# A nanobody against a sugar O-acetyltransferase

The target is a sugar O-acetyltransferase from *Skermanella stibiiresistens*, possibly a single domain of it, and the binder is a 122-residue nanobody.

Target sequence: MTGPVVIVGAGGHAKVVRDALESAGFVIAGVTERDAAAAARNFPDLPYLGTDEGLADRFAPTAGYLTIGVGGACSTDGRRRLHERFSDQGYRFARVVHRMAYLAAGVQVSEGVQVMAGAVIQPGASVGAYALINTRAVVDHDCFVGAHAHVGPNATLTAAVWVGAGAFVGAGATVLPGRRIGAGALIAAGAVVTRDVPDGLRVAGVPAAPLTPRRG

Starting nanobody: QVQLQESGGGLVQAGGSLRLSCAVSGSDFRIYGMGWYRQAPGKQREFVASIFDDGEIKYRDSVKGRFTISRDNAKNTVYLQMNSLKPEDTAVYYCNAVLQSIENPRVFYDYWGQGTQVTVSS

Folding the sequences together gives this model.
Amino acid sequence: MTGPVVIVGAGGHAKVVRDALESAGFVIAGVTERDAAAAARNFPDLPYLGTDEGLADRFAPTAGYLTIGVGGACSTDGRRRLHERFSDQGYRFARVVHRMAYLAAGVQVSEGVQVMAGAVIQPGASVGAYALINTRAVVDHDCFVGAHAHVGPNATLTAAVWVGAGAFVGAGATVLPGRRIGAGALIAAGAVVTRDVPDGLRVAGVPAAPLTPRRG
Amino acid sequence: QVQLQESGGGLVQAGGSLRLSCAVSGSDFRIYGMGWYRQAPGKQREFVASIFDDGEIKYRDSVKGRFTISRDNAKNTVYLQMNSLKPEDTAVYYCNAVLQSIENPRVFYDYWGQGTQVTVSS
């Protein structure tokens, strides 16, 4: 038992995070959520601690850990901003690994990482702070997953893939061996990435190709 | 019965030092984490420093390099060494302790001291 945890945000991803926390034996001290009715619907049996404003008055940084219940549909920016704001206030973030996830011996999992049910992380891989390795995602041997990156449900990073900070790998995407996914890049759901993807670039399809960049 | 006893506050000139201490008395608990918070007149209570049972330490950015938190597990006491004090450090400093029940490890208790005044004159 590593201490009490508050889930920040009470939407759909928060339900997945709760399952992971319970599987790993965490004590859940409550949830925060802007929409009190949503918190009551999704978590009627957990304490509602109000919005994330003024959380320190109800759950001081010394009292335990936070974990982010916001998943983001195709961006990592929301999670990143929450991590930054609460870290500035002195909060720590739980390392959340579902009991049904497989982590090979020696795998490094940093502060605030979430590894959901059925995910597999193979030898030599490392996962940077605050990254999300979602349900049934595969991180093969010698991969690097940067801070705040999101490896979506059922996505596959094959051997020695490098995922930059804040990159988003969509559900069911496959990244071929040795490819580099640039910081903040977006890989659309179901894409097959056969070439390196520059920082910030959005790609889709099989084989993945650039989406038209948004003009300034 | 759990009690927190703060000491070490007082008046000091800018550039000076103080050492605060906070002792936890009582039985049937493990200390999960301890920390220091402060509240200046008219302001909200703010985090200063914390230390946890795994040895992890956190500081508010404005005190990094000037303040050092430490603990003496034999005495159940946490210390805050405050160096290079500035007038803006003037506040009531509160000790906080989070205790884990030995009988039920899922139960945690949150305790606050009564505060000790720190005044830094210019």

Numbering is sequential along each chain and follows no antibody scheme. All structures and binding effects described here are computed, and only experiments could confirm them.

The starting design sits across a short helix and several loops of the target. Its Tyr37, Phe52, Asn96 and Val98 gather around the helix residue Thr62, while framework Phe47 rests against the target's Gly90. CDR2 surrounds the target's Arg92, with Asp54 and Glu56 forming salt bridges to it. Tyr32 of CDR1 lies against the target's Gly3, Pro4 and Gly64, and Arg106 and Phe108 of CDR3 meet its Val27.

Each round makes one replacement in the nanobody and compares the variant with the parent sequence, meaning the best design up to that point.

## Round 1: N96D

Asn96, at the base of CDR3, becomes aspartate, and computed binding goes down sharply. The asparagine hydrogen-bonds to the target's Thr62, whereas the variant cannot be placed reliably. Aspartate is similar in size but charged and unable to donate a hydrogen bond, which may suit this neutral contact poorly.

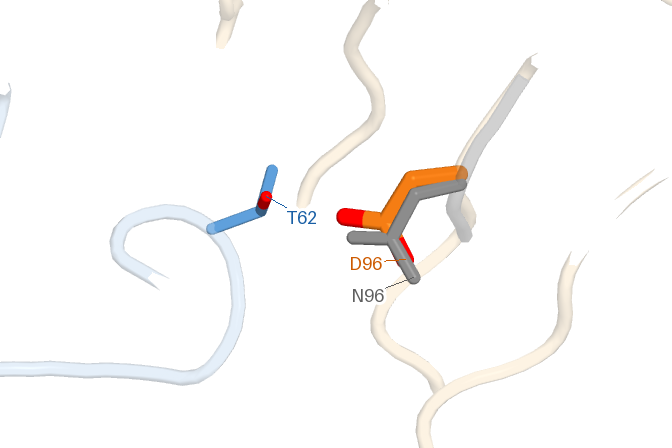
N96D laid onto the parent's pose near Thr62, with the old side chain gray, the new one orange and target residues blue. In every panel, a dashed line is a polar contact in that particular model; the text follows the consensus of the predictions, so the two can differ.

## Round 2: F108W

With tryptophan in place of Phe108 in CDR3, computed binding falls a long way. Phenylalanine lies against the target's Pro4 and Val27, but no dependable arrangement emerges for the variant. The larger ring system may not fit there.

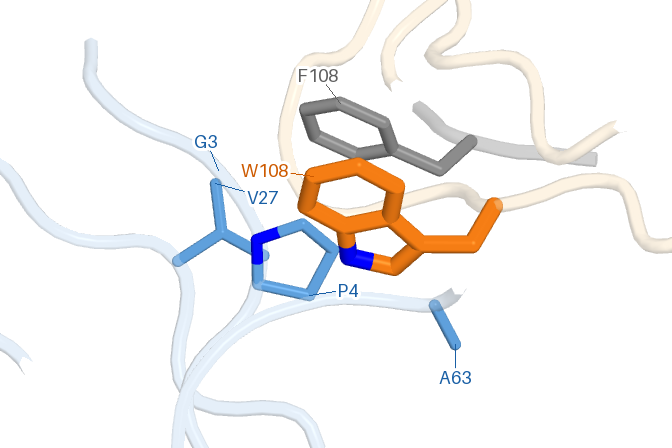
F108W overlaid on the parent's pose, beside the target's Gly3, Pro4, Val27 and Ala63.

## Round 3: F108Y

Tyrosine at the same position sends computed binding up. The ring stays against the target's Pro4 but leaves Val27, and the nanobody's Asp54 gains contact with the target's Met1. Tyrosine preserves the ring's shape and adds a hydroxyl, though no hydrogen bond appears here to explain the gain. F108Y is carried forward.

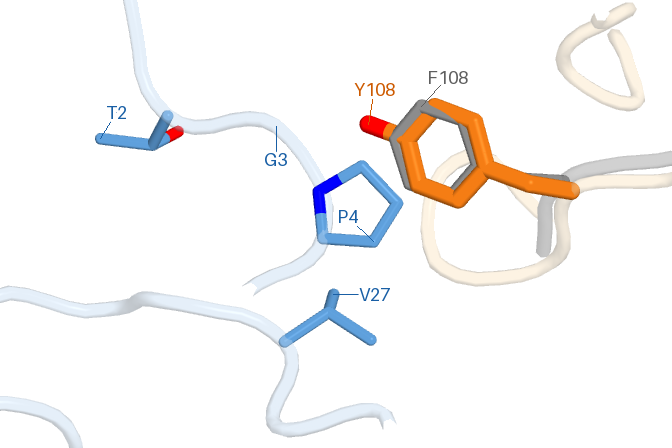
F108Y with the target's Thr2, Gly3, Pro4 and Val27.

## Round 4: Y108M

Changing Tyr108 to methionine brings computed binding down steeply. The tyrosine rests on the target's Pro4, while the variant's position is uncertain. Hydrophobicity alone seems insufficient, and a flat six-membered ring may matter.

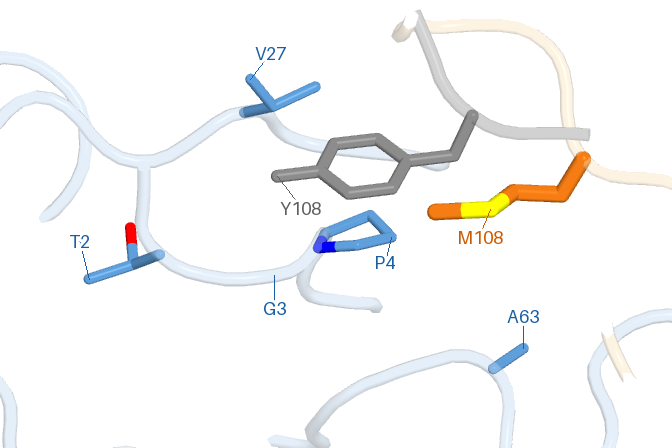
Y108M near the target's Gly3, Pro4, Val27 and Ala63.

## Round 5: R106H

Arg106 in CDR3 becomes histidine, and computed binding drops far below the parent's. Both side chains lie against the target's Val27. Elsewhere, the nanobody's Lys58 gains a salt bridge to Glu111, and its Tyr37 loses contact with Ala60. These small changes do not readily explain so large a fall.

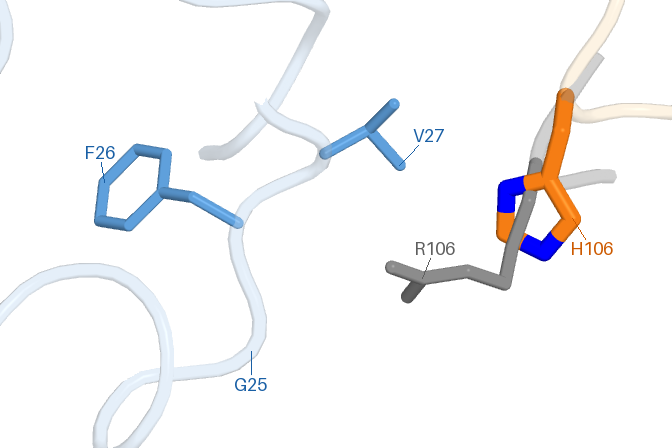
R106H beside the target's Gly25, Phe26 and Val27.

## Round 6: E103L

Leucine replaces Glu103 in CDR3, and computed binding goes down heavily. The glutamate has no persistent contact with the target, yet the variant lacks a trustworthy binding mode. Contacts offer no explanation, though an effect on the loop's shape is possible.

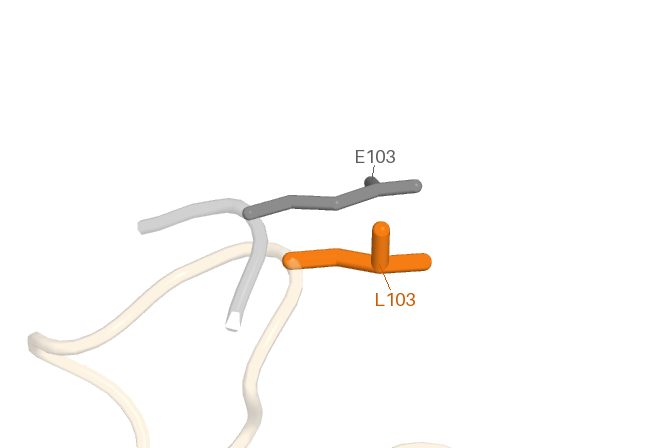
E103L, with no target residue near enough to be drawn.

## Round 7: K58H

When Lys58 in CDR2 becomes histidine, computed binding is much lower. Lysine runs alongside the target's Arg92, but the variant finds no convincing placement. A shorter, mostly neutral ring probably cannot stand in for the flexible, charged chain.

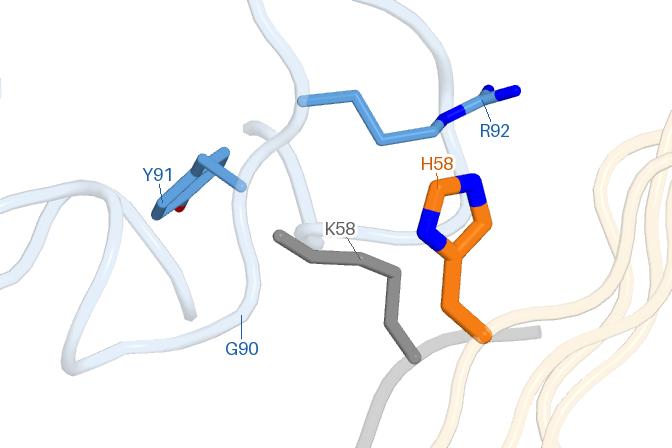
K58H with the target's Gly90, Tyr91 and Arg92.

## Round 8: R106S

Serine at position 106 also takes computed binding far down. It only grazes the target's Val27, which arginine lies against, and the nanobody's Asp54 loses its contact with Met1. Taken with the histidine result, this suggests that arginine's reach or charge matters beyond simply touching Val27.

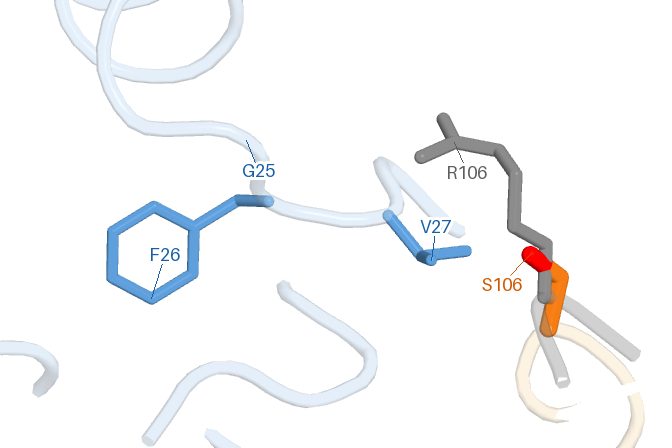
R106S next to the target's Gly25, Phe26 and Val27.

## Round 9: S50N

Ser50 in CDR2 becomes asparagine, and computed binding goes up. Serine scarcely reaches the target's Thr62, whereas asparagine sits against it and hydrogen-bonds to the backbone of Gly90. The longer amide seems able to link the helix and the neighbouring loop.

The whole nanobody also shifts, which may contribute. Its Asp53 gains a salt bridge to the target's Arg92, and its Lys58 meets Tyr91. Its Tyr32 moves onto Ala63, giving up packing with Gly3 and Pro4 and a hydrogen bond to Arg92. S50N joins F108Y in the parent sequence.

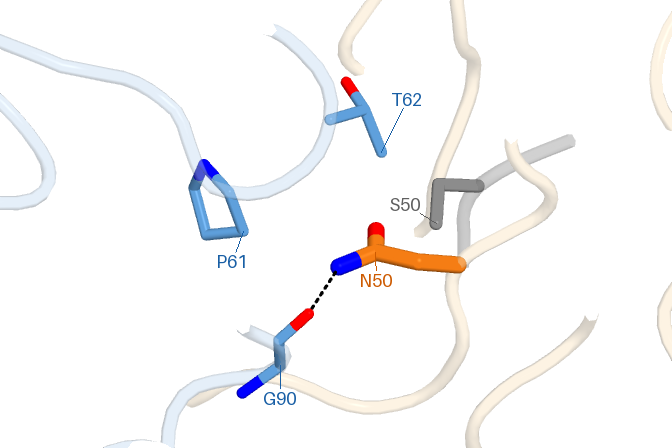
S50N among the target's Pro61, Thr62 and Gly90.

## Round 10: E56D

Shortening Glu56 in CDR2 to aspartate lowers computed binding greatly. Glutamate forms a salt bridge with the target's Arg92 while lying near the like-charged Glu111. Aspartate keeps the bridge and avoids that close approach, and the nanobody's Phe47 and Arg60 both gain contacts with the target's Asp88. These apparently favourable changes leave the loss unexplained.

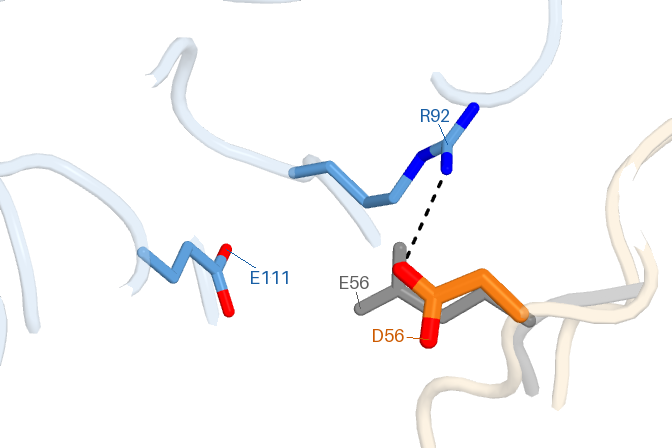
E56D with the target's Arg92 and Glu111.

## Round 11: Q100R

Arginine takes the place of Gln100 in CDR3, and computed binding rises. Glutamine makes no lasting contact, but arginine lies against the target's Pro4 and hydrogen-bonds to the backbone of Ala63. Its length and hydrogen-bond donors plausibly suit a nonpolar surface with an accessible carbonyl.

Meanwhile, the nanobody's Arg60 forms a salt bridge with Asp88, its Tyr108 meets Ala63, and its Lys58 leaves Tyr91. Q100R is kept alongside F108Y and S50N.

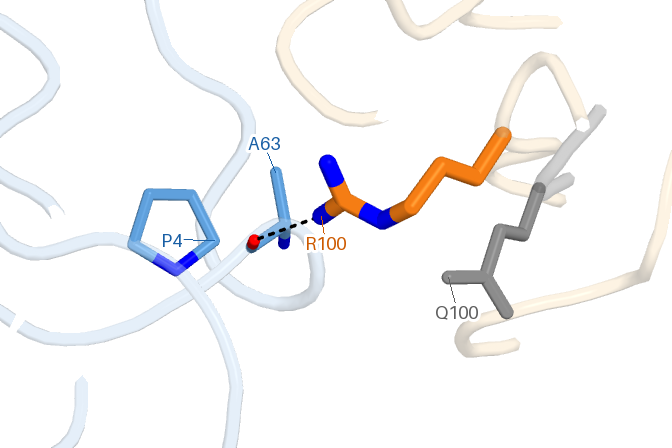
Q100R beside the target's Pro4 and Ala63.

## Round 12: K58F

Computed binding goes down sharply when phenylalanine replaces Lys58. In this parent, lysine lies along the target's Arg92 and forms a salt bridge with Glu111; the variant has no well-defined placement. As with histidine, the loss of a flexible, positive side chain is a likely cause.

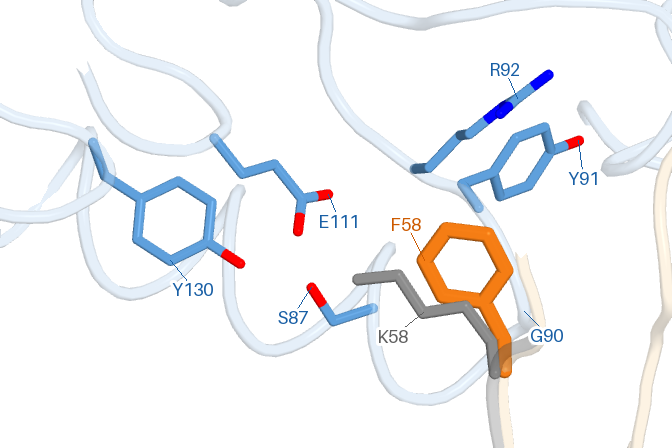
K58F laid onto the parent's pose, near the target's Tyr91, Arg92, Glu111 and Tyr130.

## Round 13: Y108E

Tyr108 becomes glutamate, and computed binding goes down. By now the tyrosine hydrogen-bonds to the backbone of the target's Arg58, Phe59 and Ala60 and nestles against Phe59, Ala60 and Ala63. Glutamate merely brushes Ala63. The nanobody's Arg60 also loses its bridge to Asp88, while its Lys58 regains Tyr91. The position appears to favour a single aromatic ring, preferably with a hydroxyl.

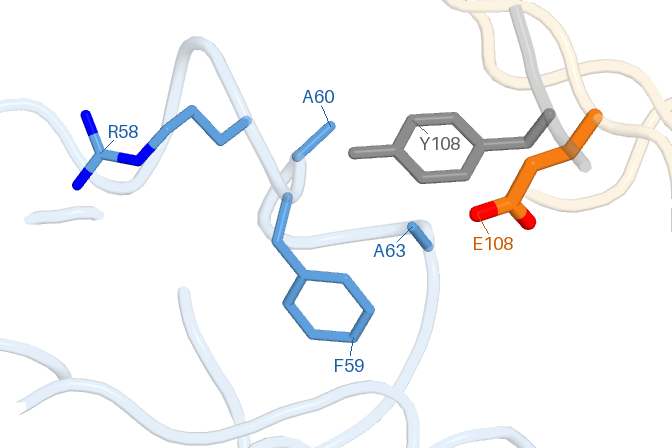
Y108E with the target's Arg58, Phe59, Ala60 and Ala63.

## Round 14: Y32R

Exchanging Tyr32 in CDR1 for arginine leaves computed binding about level. Tyrosine hydrogen-bonds to the backbone of the target's Gly3 and rests against Thr62 and Ala63, while arginine bonds to the backbone of Ala63 instead. One backbone contact may compensate for the other. The parent keeps its tyrosine.

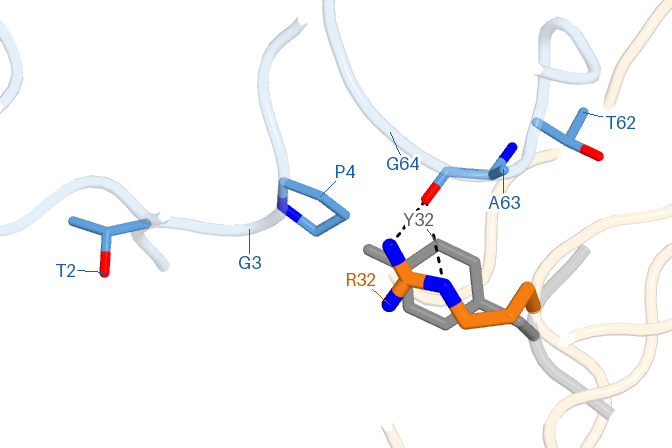
Y32R near the target's Gly3, Pro4, Thr62 and Ala63.

## Round 15: D53Y

With tyrosine replacing Asp53 in CDR2, computed binding is essentially unchanged. The salt bridge to the target's Arg92 gives way to a glancing contact, and the nanobody's Arg60 loses its bridge to Asp88. Asp53 may be dispensable because Asp54 and Glu56 also engage Arg92. The replacement is not adopted.

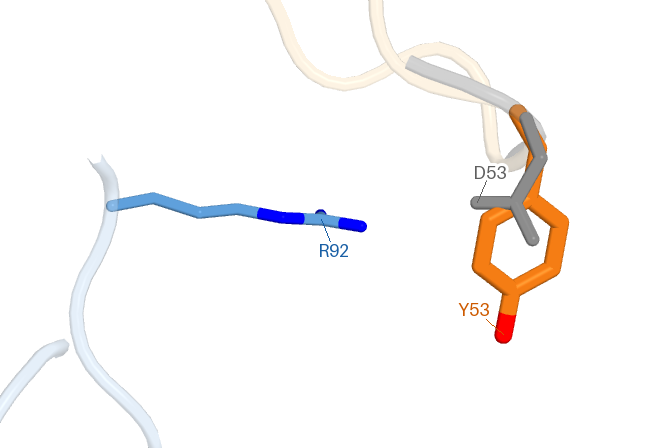
D53Y beside the target's Arg92.

## Round 16: N96W

Tryptophan replaces Asn96, and computed binding goes down a long way. The asparagine now makes only slight contact with the target's Thr62, yet the variant cannot be positioned with confidence. Together with the aspartate result, this suggests a site that tolerates neither bulk nor negative charge.

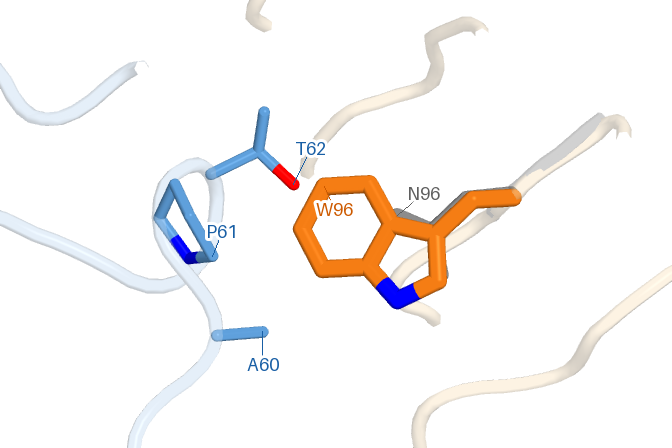
N96W overlaid on the parent's pose, by the target's Ala60, Pro61 and Thr62.

## What the target wants from a binder

The best design overall carries S50N, Q100R and F108Y. Its computed binding is far above that of the start, although its predicted interface is only moderately certain.

Final nanobody: QVQLQESGGGLVQAGGSLRLSCAVSGSDFRIYGMGWYRQAPGKQREFVANIFDDGEIKYRDSVKGRFTISRDNAKNTVYLQMNSLKPEDTAVYYCNAVLRSIENPRVYYDYWGQGTQVTVSS

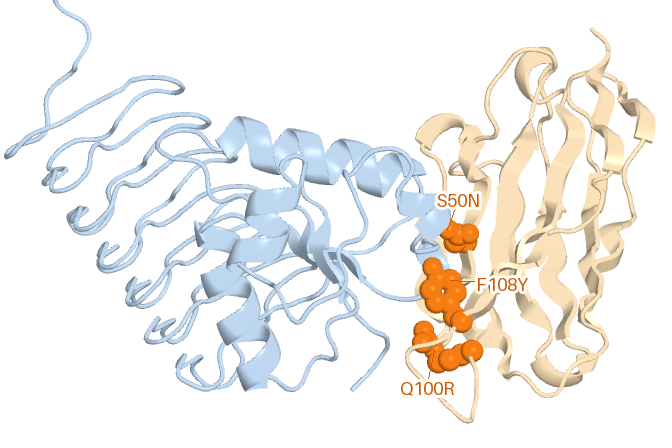
The final complex, with the target pale blue, the nanobody pale orange and the side chains that differ from the start as orange spheres.

The predictions favour side chains that combine packing with hydrogen bonds to the target's backbone. The nanobody's Asn50 links the target's Thr62 and Gly90, its Arg100 spans Pro4 and Ala63, and its Tyr108 engages the stretch from Arg58 to Ala63. Its Arg106 lies against Val27 and bonds to the backbone of Ile28. Phe47, Phe52 and Val98 of the nanobody supply further nonpolar contact, though none was varied.

Around the target's Arg92, the predictions favour an acidic CDR2 with glutamate specifically at position 56, together with lysine at 58 to pair with the target's Glu111. Nanobody positions 32 and 53 appear more forgiving, each accepting the one alternative tried.

The predictions argue against tryptophan, methionine or glutamate at nanobody position 108, rings at 58, shorter side chains at 56 or 106, and bulk or negative charge at 96. They also favour keeping Glu103 over leucine, a reminder that a residue with no steady target contact is not necessarily free to change.